# Antibody substitutions against ribosomal RNA large subunit methyltransferase H

The binder, an antibody Fv, covers a surface of helices, strands and loops on ribosomal RNA large subunit methyltransferase H from Alphaproteobacteria, where hydrophobic side chains mingle with charged ones. All structures here are computed, so every effect on binding is a prediction, not a measurement.

Target sequence: MILKIVRHLLKIKIVSVGEFKNNKLKLIFYDYVKKLPWNIDLKEIKQTKHKNSSLRKEKDSLNLLDYVGKNDLIICLDKSGKSISTQTLKQFISEWETYSKNINFLIGGPEGISNECLTKSDQIISFGRMTWPHLLARVMLAEQLYRVSSIISNHPYHRN

Starting design: VH: EVQLVQSGAEVKKPGESLRISCKGSGYTFTNYSIEWVRQMPGKGLEWMGDIKIFNGATNYSPSFQGHVTISADKSISTAYLQWSSLKASDTAMYYCARRRQQDGRYFDYWGQGTLVTVSS VL: DIVMTQTPLSLPVTPGEPASISCKSSQSLLYPFYGLSHLTWYLQKPGQSPQLLIYWASNRFSGVPDRFSGSGSGTDFTLKISRVEAEDVGVYYCQNYLYFRATFGQGTKLEIK

H: and L: mark the antibody's heavy and light chains, each numbered sequentially; unprefixed residues belong to the target. Each variant is built on and compared with the incumbent, the best design so far.

## L:F33L

Problem: In CDR-L1, L:F33 packs against K82, T88, F92 and I125 and makes a backbone hydrogen bond with K82. What does leucine do here?

Solution: Predicted affinity holds steady. Leucine keeps only the packing on K82 and F92, while L:P32 picks up T88. A smaller hydrophobic side chain seems sufficient.

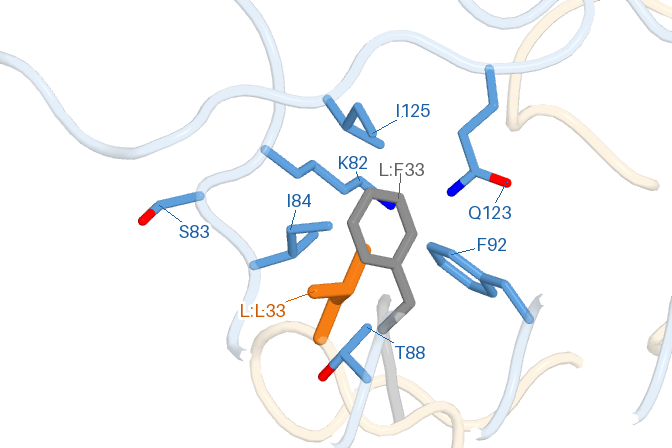
L:F33L near K82, T88, F92 and I125, with the old side chain gray, the new one orange and target residues blue. These views use one predicted model apiece and draw its polar contacts as dashes; some don't hold up in repeat predictions, and the text doesn't count them.

## L:Y31F

Problem: L:Y31, also in CDR-L1, rests on F92 and hydrogen-bonds to E95. Does its hydroxyl matter?

Solution: Predicted affinity hardly moves. Phenylalanine loses the bond but packs on Q91 and F92, suggesting that the hydroxyl is dispensable.

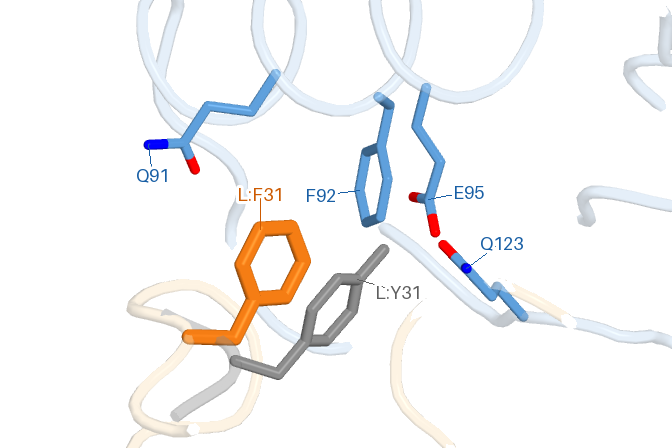
L:Y31F beside Q91, F92 and E95.

## L:Y99A

Problem: L:Y99 in CDR-L3 lies against the target's E95 and Y99. What follows from trimming it to alanine?

Solution: Predicted affinity is about the same. Alanine touches only Y99, so the ring probably contributes little.

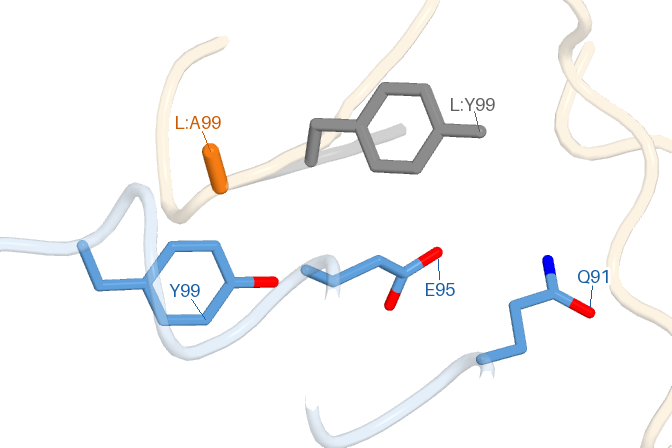
L:Y99A near the target's Q91, E95 and Y99.

## L:Y99L

Problem: How does leucine compare with L:Y99 against E95 and Y99?

Solution: Again, predicted affinity is level. Leucine keeps both contacts yet fares like alanine, so this position appears tolerant.

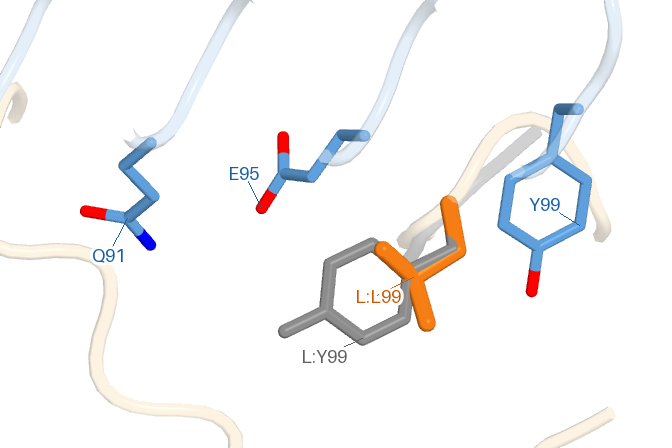
L:Y99L facing the target's E95 and Y99.

## L:F33K

Problem: Can lysine take the place of L:F33 among K82, T88, F92 and I125?

Solution: Predicted affinity falls sharply, and the model cannot place the antibody reliably. Since leucine is tolerated, the likely trouble is a positive charge in a largely hydrophobic site beside K82.

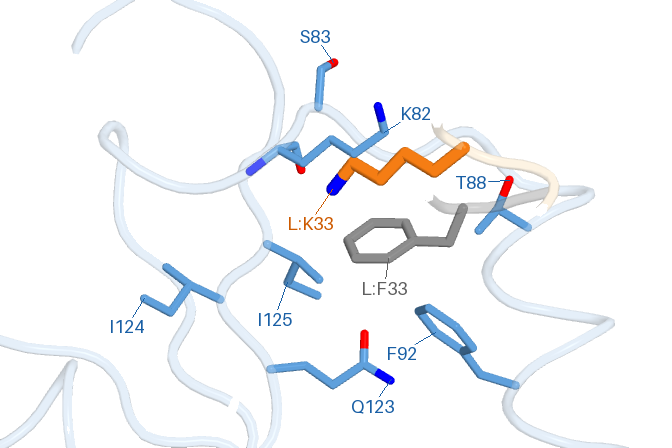
L:F33K laid onto the incumbent's pose, near K82, T88, F92 and I125.

## H:R105Y

Problem: H:R105 in CDR-H3 just grazes Q123. What changes with tyrosine?

Solution: Predicted affinity stays put. Tyrosine only brushes D122 and Q123, apparently too peripheral to matter.

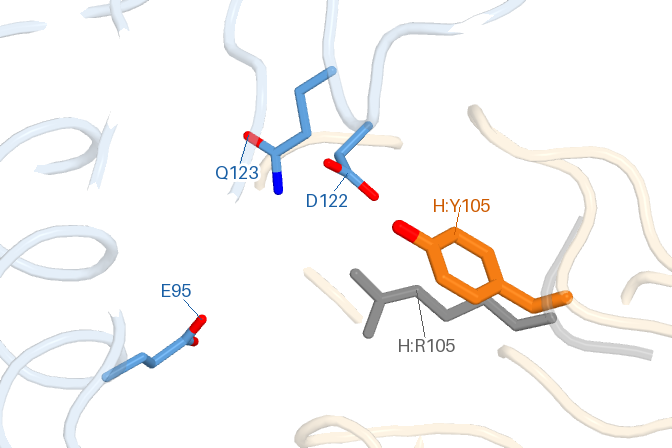
H:R105Y near D122 and Q123.

## H:Q101I

Problem: H:Q101 in CDR-H3 sits loosely beside T119, K120, S121 and D122. How does isoleucine fare?

Solution: Predicted affinity rises, and this variant becomes the incumbent. Isoleucine packs on K120, plausibly because lysine's hydrocarbon stem suits a nonpolar partner. H:N59 also gains a hydrogen bond to K101 and H:D103 a backbone bond to D122, while a few other contacts lapse, so the benefit may be partly indirect.

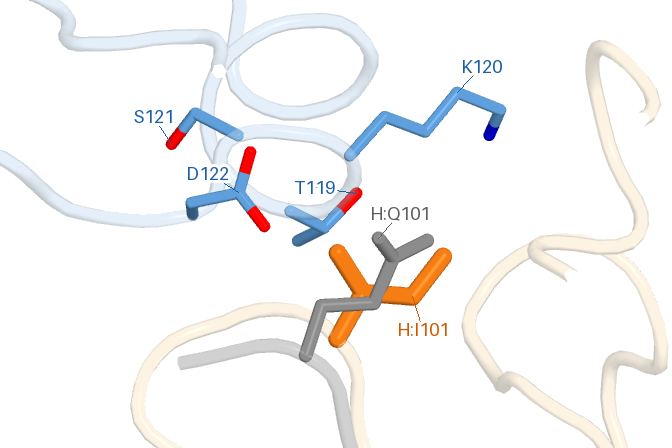
H:Q101I alongside T119, K120, S121 and D122.

## H:K52R

Problem: H:K52 in CDR-H2 forms a salt bridge with D122. What does arginine make of this site?

Solution: Predicted affinity is essentially unchanged. Arginine keeps the bridge, packs on I74 and hydrogen-bonds to the D72 backbone. The shared positive charge seems to count for more than these additions.

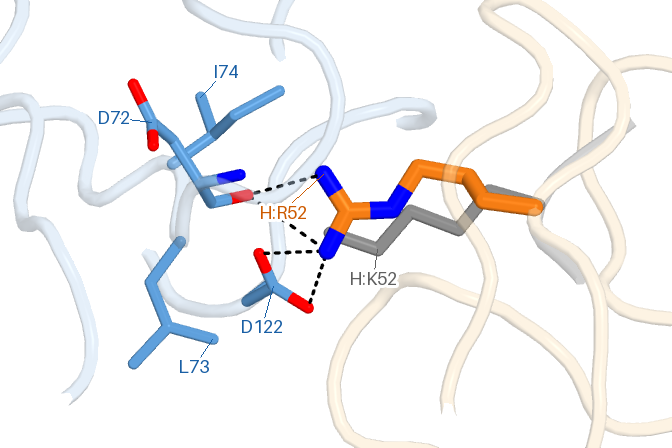
H:K52R among D72, I74 and D122.

## H:F54Y

Problem: H:F54 in CDR-H2 packs on I74 and K120. What is the effect of adding a hydroxyl?

Solution: Predicted affinity falls. Tyrosine keeps K120 but loses I74, perhaps because its polar tip fits poorly against that hydrophobic surface.

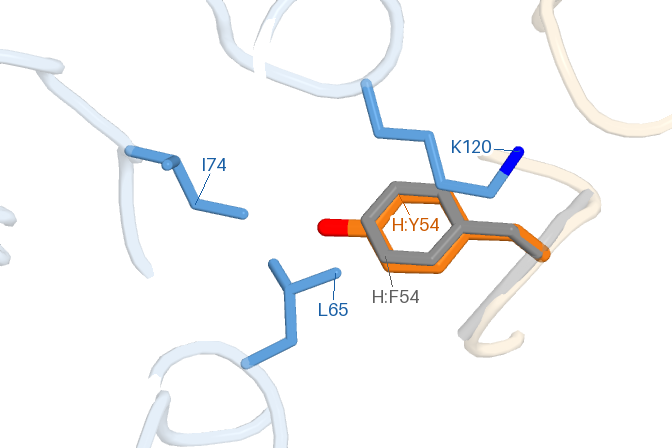
H:F54Y near L65, I74 and K120.

## H:K52Q

Problem: What happens when neutral glutamine replaces H:K52, the salt-bridge partner of D122?

Solution: Predicted affinity falls steeply, and no dependable binding arrangement emerges. Lysine and arginine both serve here, which points to a need for positive charge opposite D122.

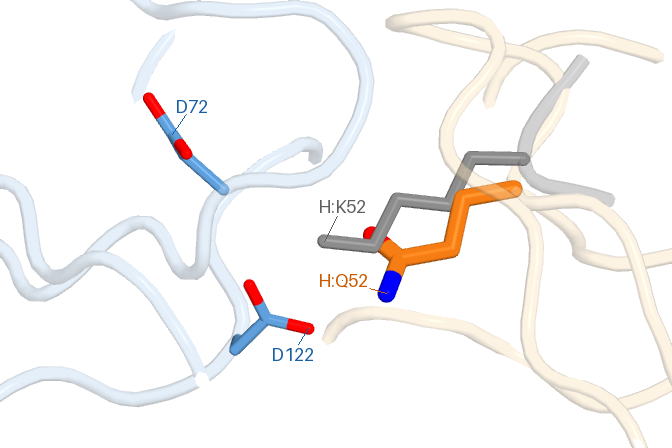
H:K52Q laid onto the incumbent's pose, near D72 and D122.

## L:F33K with H:Q101I in place

Problem: L:F33 still contacts K82, T88, F92 and I125. How does lysine behave in the current incumbent?

Solution: Once more predicted affinity falls a long way, leaving the antibody's placement uncertain. The heavy-chain substitution evidently does not offset what is probably a misplaced charge.

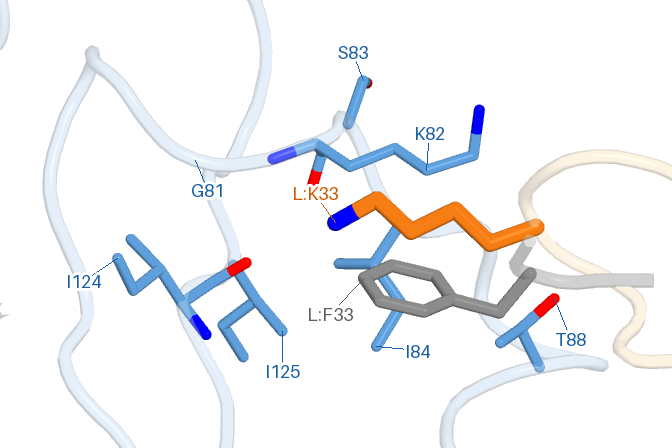
L:F33K laid onto the incumbent's pose, near K82, I84, T88 and I125.

## H:N59W

Problem: H:N59 in CDR-H2 hydrogen-bonds to K101. What does the much larger tryptophan bring?

Solution: Predicted affinity falls. Tryptophan trades the bond for packing on L73, Y99 and K101, while L:Y99 and L:R101 both lose touch with the target's Y99. Its bulk may displace CDR-L3.

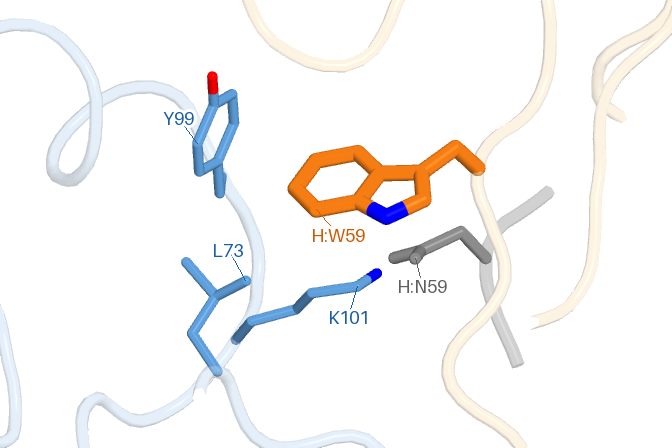
H:N59W beside the target's L73, Y99 and K101.

## H:R100P

Problem: H:R100 in CDR-H3 makes only glancing contact with T119. How does proline do?

Solution: Here predicted affinity falls. Proline has no consistent target contact, but so small a loss hardly explains the result. Its rigid backbone may alter the loop that carries H:I101.

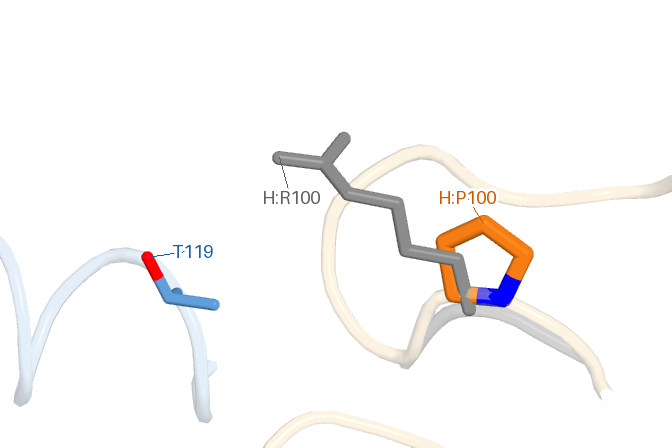
H:R100P near T119.

## L:Y31H

Problem: In the incumbent, L:Y31 packs on F92 and E95 and hydrogen-bonds to E95. What does histidine change?

Solution: Predicted affinity rises, making this the new incumbent. Histidine keeps only the F92 contact, and the backbone bond between H:D103 and D122 disappears. The contacts do not explain the gain. As phenylalanine made no difference earlier, a smaller, polar ring may suit this spot.

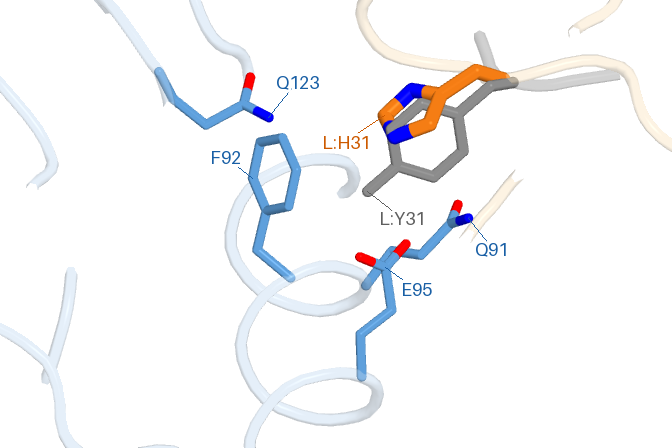
L:Y31H beside Q91, F92 and E95.

## L:P32L

Problem: L:P32 in CDR-L1 leans on Q91. What comes of substituting leucine?

Solution: Predicted affinity shows no real change. Leucine makes the same contact, so proline's rigidity seems unnecessary here.

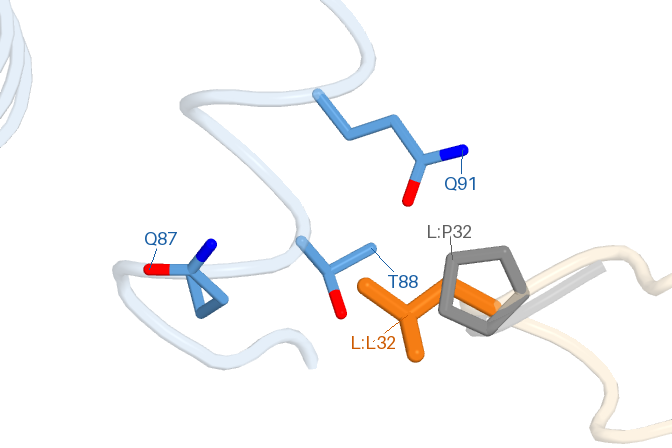
L:P32L near Q87, T88 and Q91.

## H:A57Y

Problem: H:A57 in CDR-H2 packs on N71. How does tyrosine compare?

Solution: Predicted affinity remains about where it was. Tyrosine keeps N71, adds D72 and hydrogen-bonds to K101, and two other hydrogen bonds appear elsewhere. H:T58, however, loses its backbone bond to N71, so gains and losses may cancel.

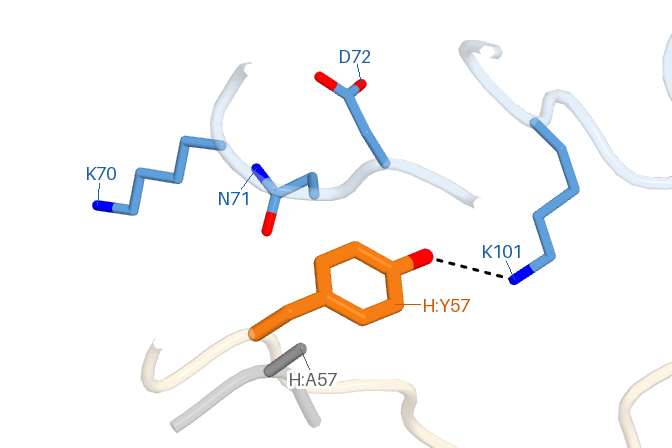
H:A57Y among N71, D72 and K101.

## The final design: H:Q101I/L:Y31H

The best design overall carries just these two substitutions. Its predicted affinity is far above that of the starting design, and its interface is modelled with confidence.

Final sequence: VH: EVQLVQSGAEVKKPGESLRISCKGSGYTFTNYSIEWVRQMPGKGLEWMGDIKIFNGATNYSPSFQGHVTISADKSISTAYLQWSSLKASDTAMYYCARRRIQDGRYFDYWGQGTLVTVSS VL: DIVMTQTPLSLPVTPGEPASISCKSSQSLLHPFYGLSHLTWYLQKPGQSPQLLIYWASNRFSGVPDRFSGSGSGTDFTLKISRVEAEDVGVYYCQNYLYFRATFGQGTKLEIK

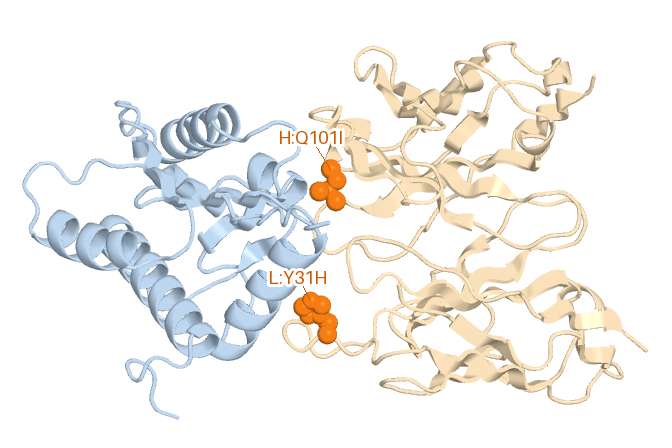
The whole final complex, with the target pale blue, the binder pale orange and the substituted side chains as orange spheres.

## What this target wants from a binder

On the heavy chain, the predictions favor a positive side chain, lysine or arginine, at H:52 opposite D122. They also favor nonpolar packing around K120, from isoleucine at H:101 and from phenylalanine at H:54, which reaches I74 too.

On the light chain, they favor a hydrophobic residue at L:33, in the site lined by K82, I84, T88, F92 and I125, and histidine at L:31 against F92. L:F100 packs on L73, W96, Y99 and K101, though its importance is untested. L:32, L:99, H:57 and H:105 accept the substitutions tried without predicted benefit.

The models argue most strongly against lysine at L:33 and neutral glutamine at H:52. They also disfavor tyrosine at H:54, tryptophan at H:59 and proline at H:100. On this surface, extra contacts alone are a poor guide to predicted affinity.